User: The target is peptidyl-prolyl cis-trans isomerase C: MSQISAQHILVDHEYEITDLLKKIEEGKTFEELARDYSNCPSGKDGGSLGSFGKGMMVKPFEQAAFALKVGEVSGAVRTQFGYHLIKRTA

The starting antibody Fv, numbered sequentially along each chain, is: VH: EVQLVQSGAEVKKPGSSVKVSCKASGGTSSSYSLSWVRQAPGQGLEWMGGIDLLFLMKNYAQKFQGRVTITADESTSTAYMELSSLRSEDTAVYYCARETSRRSGVIIWGQGTLVTVSS VL: NFMLTQPHSVSESPGKTVTISCTRSSGSIGSEYIYWYQQRPGSAPTTVIYRDNKRPSGVPDRFSGSIDSSSNSASLTISGLKTEDEADYYCQSEDRSTKTSVFGGGTKLTVL

Folding the sequences together gives this model.
Amino acid sequence: MSQISAQHILVDHEYEITDLLKKIEEGKTFEELARDYSNCPSGKDGGSLGSFGKGMMVKPFEQAAFALKVGEVSGAVRTQFGYHLIKRTA
Amino acid sequence: EVQLVQSGAEVKKPGSSVKVSCKASGGTSSSYSLSWVRQAPGQGLEWMGGIDLLFLMKNYAQKFQGRVTITADESTSTAYMELSSLRSEDTAVYYCARETSRRSGVIIWGQGTLVTVSS
Amino acid sequence: NFMLTQPHSVSESPGKTVTISCTRSSGSIGSEYIYWYQQRPGSAPTTVIYRDNKRPSGVPDRFSGSIDSSSNSASLTISGLKTEDEADYYCQSEDRSTKTSVFGGGTKLTVL
């Protein structure tokens, strides 16, 4: 029932998330930052993950993504893959 | 340095199944995805399916839908591909491929597993 | 679905430069990353270019990758050709709409 859409950027270190958030404040789009900085192949697609419900992602990612309002960008989210910056798009 | 080591060659009869393993060793085994690709004699590379480990989901090429099952066991850093209802045209070398480290994002390939289907 | 089309074969002399094309049939070549693999006879493929234009460690800088939006193609360029470069080369990309992977048909490079 409850589904959301999101983008993400995956990096190795937490300080890289802080740097990304600063770049967003300076006017860079989430999509161009995903292309330039994300370790995840989804970065080529602006970090797009499409739509997903609960149970479809690793738990720390799920919890952070579902807590966002549409259009909101998260802080640093740690998973076994590194640190994520998440933007909810729907 | 991560290496992908696959199970050994198999000879199978038509109508049977084969299960090929792919073990990551020699470094961090964390990766975002793993793919299975095959190559029939004298032919090119053909993608069969893969696992996305962030999304906890699997995707299969339409040609193999219903015949291929891909699984992963994170505790042993081993992935499996099972192909059922084997036909002679399934004779091929089967490869696994993964991204190695998060920093490089380089895709590495296993050594390949020859599966021969003969009556 | 889209296809990736490569020339069946290319040849060039040692020391020269060769370019292998990879043309996408529909949708933009720039929408997904392009990967290039080298496969010598009897061996597994190895990656020579990842994410459009990056080289893995150990791949000589005479290998380069590029994207040309106007021809909707990617290219693998090998300069200073050596006989050891004789191999099959495959491009690969993702089909975002189906979440599947697409390989080119492969190109046999002969160094004469």
């Amino acid at each position: 029932m409850s589904q959301i859409s999101a983008q993400h950027i995956l990096v190795d270190h937490e300080y890289e998330i802080t740097d990304l958030l600063k770049k967003i404040e300076e006017g860079k789009t989430f999509e161009e930052l995903a292309r330039d900085y994300s370790n995840c192949p989804s970065g080529k697609d602006g970090g797009s993950l499409g739509s997903f419900g609960k149970g479809m992602m690793v738990k720390p990612f799920e919890q952070a993504a579902f807590a966002l309002k549409v259009g909101e960008v998260s802080g640093a989210v740690r998973t076994q893959f590194g640190y994520h910056l998440i933007k909810r798009t729907a | 340095e991560v290496q992908l080591v696959q199970s050994g060659a198999e000879v199978k009869k038509p109508g049977s199944s084969v299960k090929v393993s792919c073990k990551a060793s020699g470094g961090t085994s964390s990766s975002y995805s793993l793919s299975w690709v095959r190559q029939a004699p004298g032919q090119g590379l053909e993608w069969m399916g893969g696992i996305d480990l962030l999304f906890l989901m699997k995707n299969y090429a339409q040609k193999f839908q219903g015949r291929v099952t891909i699984t992963a066991d994170e505790s042993t850093s081993t992935a499996y591909m099972e192909l059922s209802s084997l036909r002679s045209e399934d004779t091929a070398v089967y490869y696994c491929a993964r991204e190695t480290s998060r920093r490089s994002g380089v895709i590495i390939w296993g050594q390949g597993t020859l599966v021969t289907v003969s009556s | 679905n889209f296809m990736l089309t490569q020339p069946h074969s290319v040849s060039e002399s040692p020391g020269k430069t060769v370019t292998i094309s990879c043309t996408r049939s529909s949708g933009s070549i720039g929408s997904e990353y392009i990967y290039w693999y080298q496969q010598r006879p009897g061996s597994a493929p190895t990656t020579v270019i990842y994410r459009d234009n990056k080289r893995p460690s150990g791949v000589p800088d005479r290998f380069s990758g590029s994207i040309d939006s106007s021809s909707n193609s990617a290219s693998l360029t090998i300069s200073g050709l050596k006989t050891e470069d004789e191999a099959d080369y495959y491009c690969q990309s993702e089909d975002r709409s189906t979440k599947t992977s697409v390989f080119g048909g492969g190109t046999k490079l002969t160094v004469l």

Model: All structures and effects described here are a structural model's predictions, plausible but untested by experiment.

User: What happens with VH p.Leu56Gly, VH p.Gly105Phe and VL p.Gly30Asp?

Model: VH Leu56 rests on target Met57 and Val58, VH Gly105 has no stable contact, and the VL Gly30 backbone hydrogen-bonds to target Lys44. The variant ranks far lower than its parent, the starting design. It cannot be placed reliably, so lost leucine packing is only a possible cause.

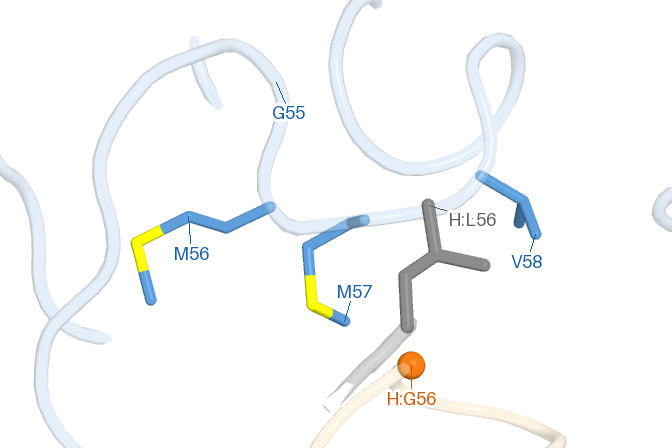
VH p.Leu56Gly, overlaid on the parent's pose, has the old side chain gray, the new residue orange and target Gly55 to Val58 blue. Dashes in these pictures mark polar contacts in a single prediction; the description keeps to bonds found in a majority of the models.

User: And VH p.Leu54Phe, p.Leu56Asn and p.Glu99Ile?

Model: VH Leu54 touches target Met57, Phe81 and His84 and shares a backbone hydrogen bond with Val58. VH Leu56 covers target Met57 and Val58, and VH Glu99 grazes target Pro41. The ranking hardly moves, so the parent stays. VH Phe54 adds target His8 and Leu49 but loses the bond, VH Asn56 and Ile99 make little or no contact, and VH Ser101 gains target Phe81. Gains and losses may cancel.

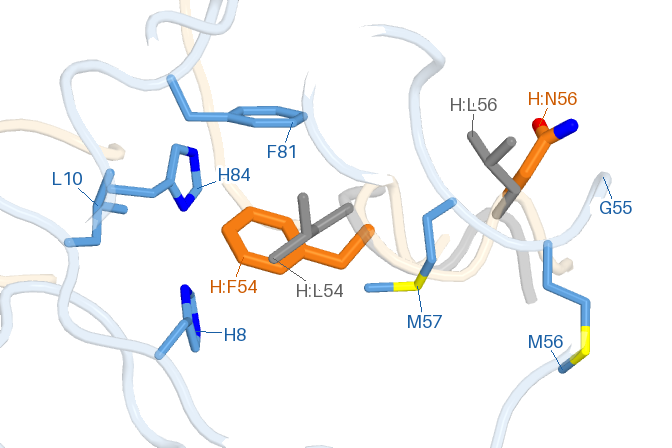
VH p.Leu54Phe and p.Leu56Asn appear with target His8, Met57, Phe81 and His84.

User: What about VH p.Glu99Trp, VH p.Arg103Tyr and VL p.Tyr33Gln?

Model: VH Glu99 grazes target Pro41, VH Arg103 salt-bridges target Asp12, and VL Tyr33 lies against target Pro41 and Lys44. These replacements are expected to hurt greatly. No dependable pose emerges, perhaps because the bridge and aromatic packing go together.

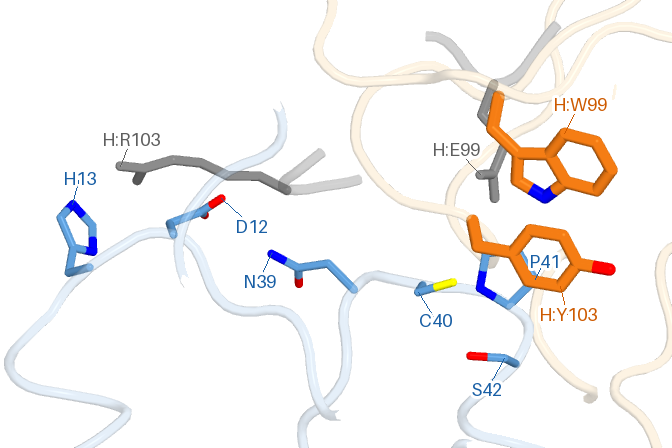
VH p.Arg103Tyr and p.Glu99Trp are overlaid on the parent's pose near target Asp12 and Pro41.

User: And VH p.Glu99Tyr, VH p.Ser104Arg and VL p.Glu32Asp?

Model: VH Glu99 and VL Glu32 only brush target Pro41 and Lys44, respectively, and VH Ser104 has no regular partner. This variant ranks higher and becomes the parent. VH Tyr99 packs against target Pro41, while VH Arg104 touches target Tyr37 and hydrogen-bonds to Asp36 and Asn39. VH Ser30 and Ser101 gain bonds to the target backbone. Engaging underused positions probably helps, though no replacement is isolated.

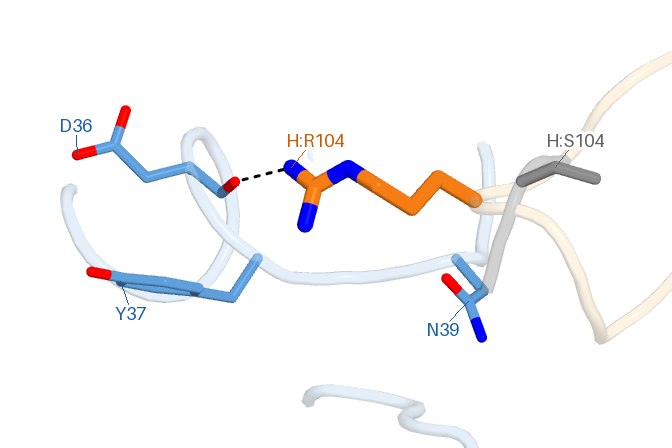
VH p.Ser104Arg appears near target Asp36, Tyr37 and Asn39, with the old binder overlaid on the new pose.

User: How do VH p.Tyr32His and p.Ser101Thr fare?

Model: VH Tyr32 contacts target Cys40, Pro41 and Phe81, and VH Ser101 bonds to target Asn39 and Phe81. The pair is expected to help and is carried forward. VH His32 keeps only target Phe81, VH Thr101 keeps only target Asn39, and VH Leu54 loses target Met57. These thinner contacts do not explain the gain.

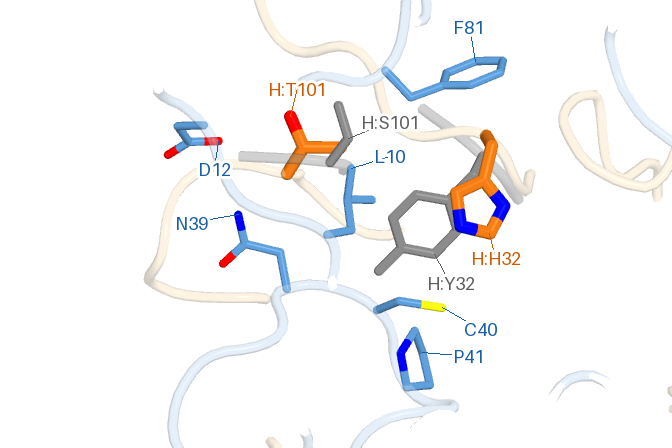
VH p.Ser101Thr and p.Tyr32His are shown with target Asn39, Cys40, Pro41 and Phe81.

User: What of VH p.Ser30Arg and p.Arg102Gly?

Model: VH Ser30 bonds to the target's Gln80 backbone and touches its Phe81, while VH Arg102 now only skims target Asp12. The variant ranks higher, making it the parent. VH Arg30 keeps target Phe81 and bonds to the Asp12 backbone, despite the target's like-charged Arg78 nearby. The VH Gly102 backbone also bonds to target Asp12. Arginine's reach and glycine's flexibility may together secure this loop.

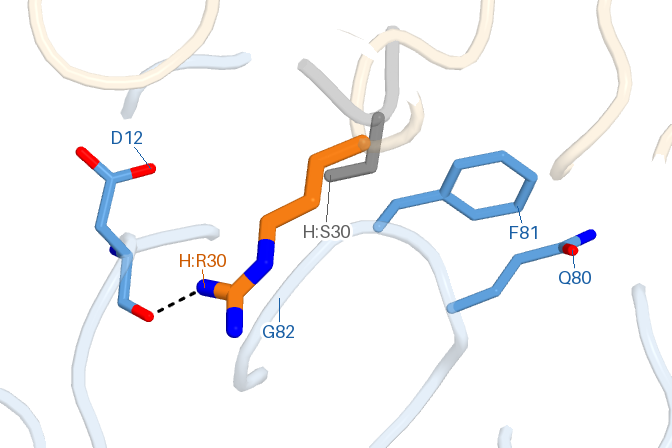
VH p.Ser30Arg is drawn beside target Asp12, Gln80 and Phe81.

User: And VH p.Ser29Asp, p.Arg30Tyr and p.Phe55His?

Model: VH Ser29 has no stable partner, VH Arg30 holds target Asp12 and Phe81, and VH Phe55 covers target Leu49 and Met57. This set ranks far lower. VH Tyr30 meets target Gln80 and Phe81 without the Asp12 bond, and the more polar VH His55 loses target Leu49. Either loss could matter.

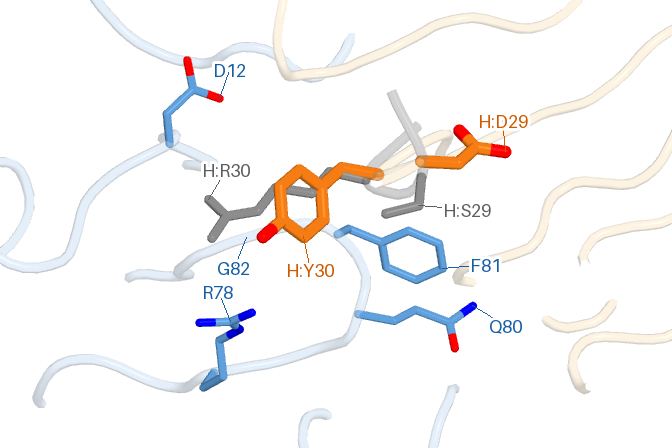
VH p.Arg30Tyr and p.Ser29Asp appear with target Asp12, Arg78, Gln80 and Phe81.

User: What about VH p.Arg30Lys and p.Leu54Phe?

Model: VH Arg30 bonds to target Asp12, while VH Leu54 bonds to target Val58 and nestles against Phe61, Phe81 and His84. The pair is expected to hurt. VH Phe54 adds target His8, Leu49 and Met57, but VH Lys30 retains only target Phe81. Positive charge alone may not substitute for arginine's hydrogen bonding.

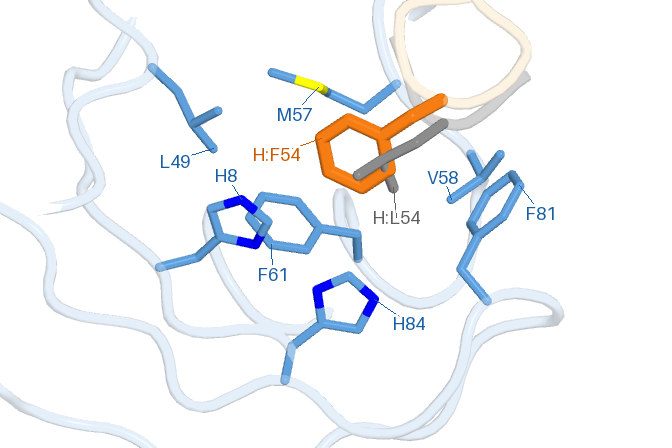
VH p.Leu54Phe sits among target His8, Leu49, Phe61, Phe81 and His84.

User: And VH p.Leu54Ile with p.Leu56Asn?

Model: VH Leu54 meets the target's aromatic cluster, and VH Leu56 spans target Met56 to Val58. The variant ranks far lower, with no trustworthy pose. Since VH Asn56 appeared earlier in a neutral variant, suspicion leans toward isoleucine, which branches nearer the backbone than leucine.

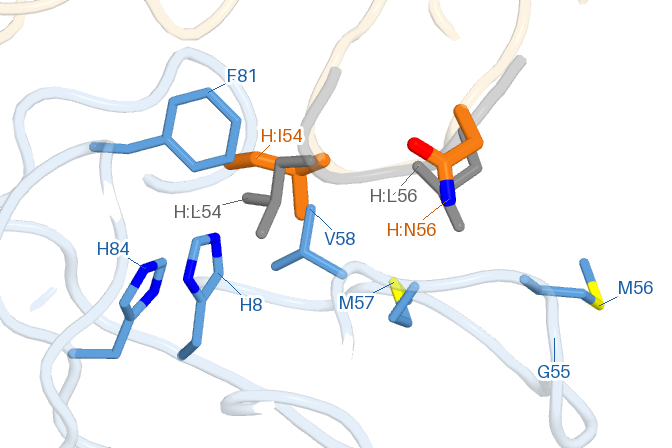
VH p.Leu54Ile and p.Leu56Asn are shown with target Met56, Met57, Val58 and Phe81.

User: How about VH p.Leu54Pro and VL p.Tyr33Leu?

Model: VH Leu54 pairs its backbone with target Val58, and VL Tyr33 leans on target Pro41 and Lys44. These replacements are expected to hurt severely. The pose is uncertain, but proline lacks an amide hydrogen and restricts the backbone, which could disrupt that pairing.

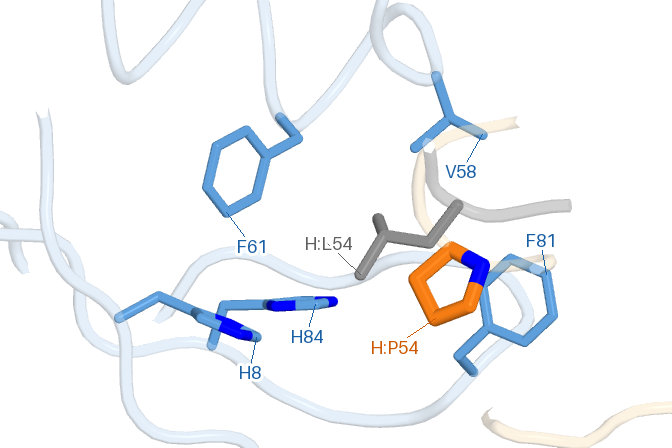
VH p.Leu54Pro appears with target Val58, Phe61, Phe81 and His84.

User: And VH p.Leu54Ile with p.Arg104Thr?

Model: VH Leu54 sits against the aromatic cluster, whereas VH Arg104 now merely brushes target Asn39. This variant ranks far lower and cannot be placed with confidence. That again suggests isoleucine fits poorly, although it never appears alone.

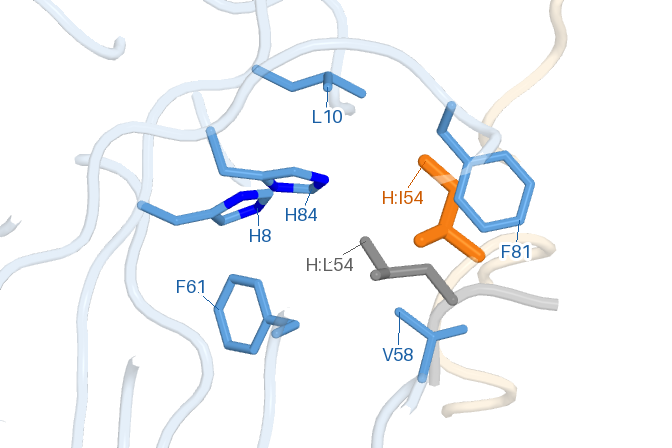
VH p.Leu54Ile is drawn with target Val58, Phe61, Phe81 and His84.

User: What happens with VH p.Phe55Tyr, VL p.Gly30Asp and VL p.Arg51Trp?

Model: VH Phe55 covers target Leu49 and Met57. VL Gly30 bonds to target Lys44, and VL Arg51 to the target's Ser38 backbone. The combination is expected to hurt greatly. VH Tyr55 keeps its packing, VL Asp30 only grazes target Lys44, and VL Trp51 lies against target Asn39 and Cys40. The lost hydrogen bonds may be responsible.

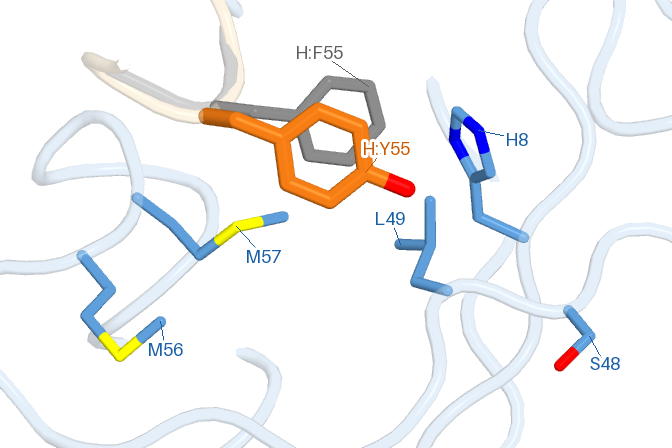
VH p.Phe55Tyr is shown beside target His8, Leu49 and Met57.

User: And VH p.Phe55Glu with p.Leu56Ile?

Model: Both original residues rest on the hydrophobic patch around target Met57. The variant ranks far lower. No reliable pose results, but burying a charge there would probably be costly.

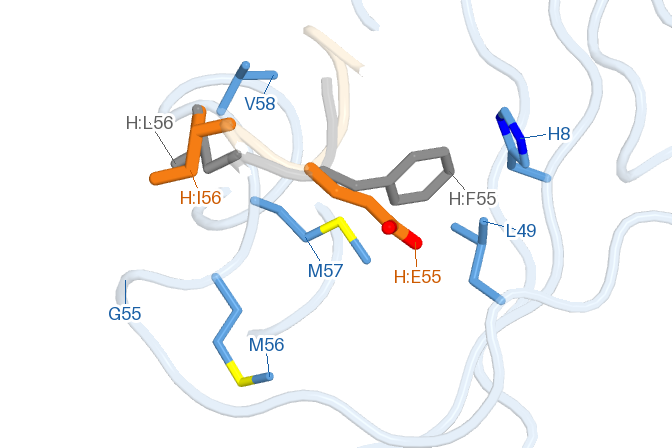
VH p.Leu56Ile and p.Phe55Glu appear with target Leu49, Met56, Met57 and Val58.

User: What about VH p.Arg30Val, VH p.Phe55Tyr and VL p.Arg51Ile?

Model: The arginines bond to the target backbone at Asp12 and Ser38, and VH Phe55 contacts target Leu49 and Met57. A much lower ranking follows. VH Tyr55 still packs and VL Arg96 gains target Lys44, but VH Val30 and VL Ile51 lose steady contact, probably being too short and nonpolar to replace arginine.

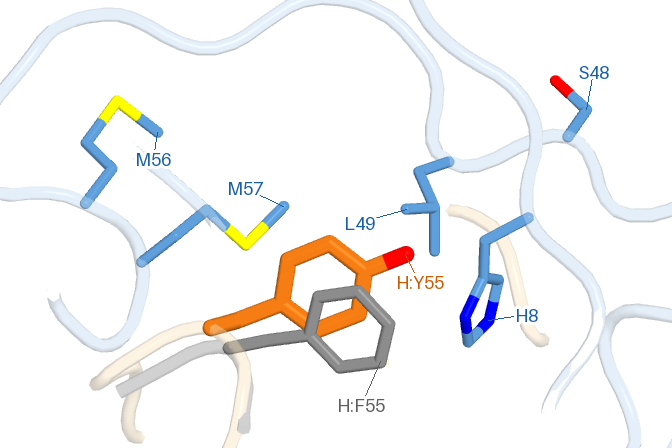
VH p.Phe55Tyr is drawn near target Ser48, Leu49 and Met57.

User: And VH p.Ser31Asp, p.Leu56Phe and p.Arg104Phe?

Model: VH Ser31 and Arg104 skim target Phe81 and Asn39, respectively, while VH Leu56 spans target Met56 to Val58. The set is expected to hurt. VH Phe56 adds target Gly55 and VH Phe55 gains target His8, but VH Phe104 finds no stable partner and VL Tyr33 loses target Pro41. Those losses may outweigh the extra packing.

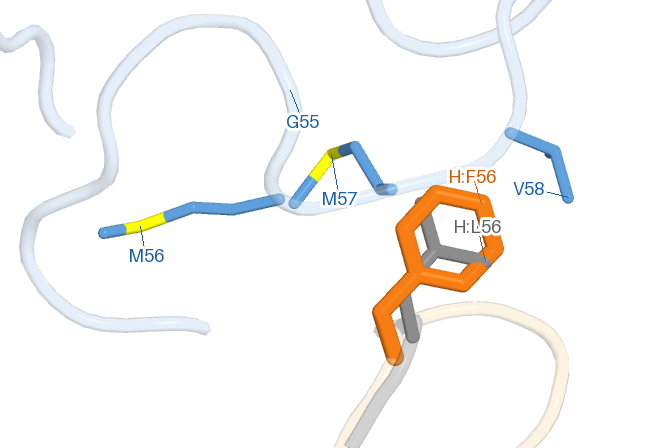
VH p.Leu56Phe lies beside target Gly55 to Val58.

User: How do VH p.Arg30Ser and p.His32Tyr fare?

Model: Both parent residues touch target Phe81, and VH Arg30 also bonds to target Asp12. Restoring the starting residues ranks far lower. VH Tyr32 regains target Cys40 and Pro41, and VH Tyr99 and VL Arg51 pick up target Asn39, but VH Ser30 scarcely reaches the target. Losing the arginine's bond is a plausible cause.

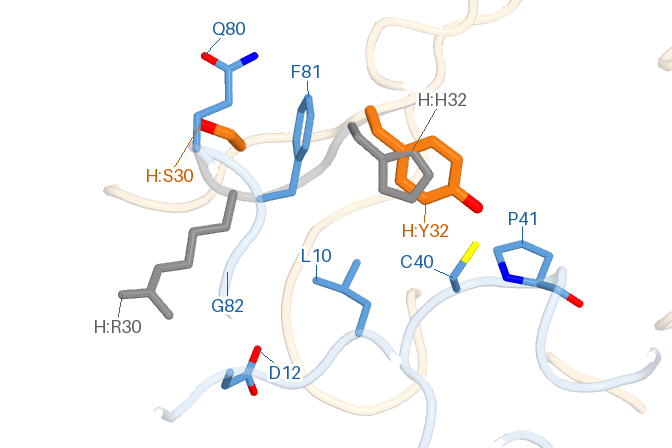
VH p.His32Tyr and p.Arg30Ser appear with target Asp12, Cys40, Pro41 and Phe81.

User: Which design ranks highest overall?

Model: The current parent ranks far above the start, with a moderately confident predicted interface. It carries VH p.Ser30Arg, p.Tyr32His, p.Glu99Tyr, p.Ser101Thr, p.Arg102Gly and p.Ser104Arg, plus VL p.Glu32Asp: VH: EVQLVQSGAEVKKPGSSVKVSCKASGGTSRSHSLSWVRQAPGQGLEWMGGIDLLFLMKNYAQKFQGRVTITADESTSTAYMELSSLRSEDTAVYYCARYTTGRRGVIIWGQGTLVTVSS VL: NFMLTQPHSVSESPGKTVTISCTRSSGSIGSDYIYWYQQRPGSAPTTVIYRDNKRPSGVPDRFSGSIDSSSNSASLTISGLKTEDEADYYCQSEDRSTKTSVFGGGTKLTVL

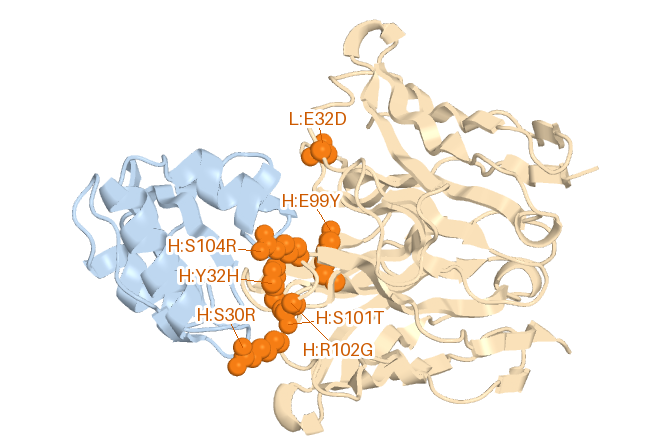
The final complex shows the target pale blue and the binder pale orange, with side chains that differ from the start as orange spheres.

User: What does this target want from a binder?

Model: The predictions favor a hydrophobic core. VH Leu54 meets target Phe61, Phe81 and His84 and bonds to the Val58 backbone, while VH Phe55 and Leu56 cover the patch around target Met57. VH Arg30, His32 and Leu53 surround target Phe81, and the rings of VH Tyr99 and VL Tyr33 cover target Pro41.

Around that core they favor polar anchors: VH Arg30 and the Gly102 backbone at target Asp12, VL Arg51 at target Ser38, VL Asp52 and the Gly30 backbone at target Lys44, and VL Arg96 at target Asp45.

They disfavor isoleucine or proline at VH 54, more polar side chains at VH 55, and giving up arginine at VH 30 or VL 51. Because the replacements come in groups, each preference remains an inference.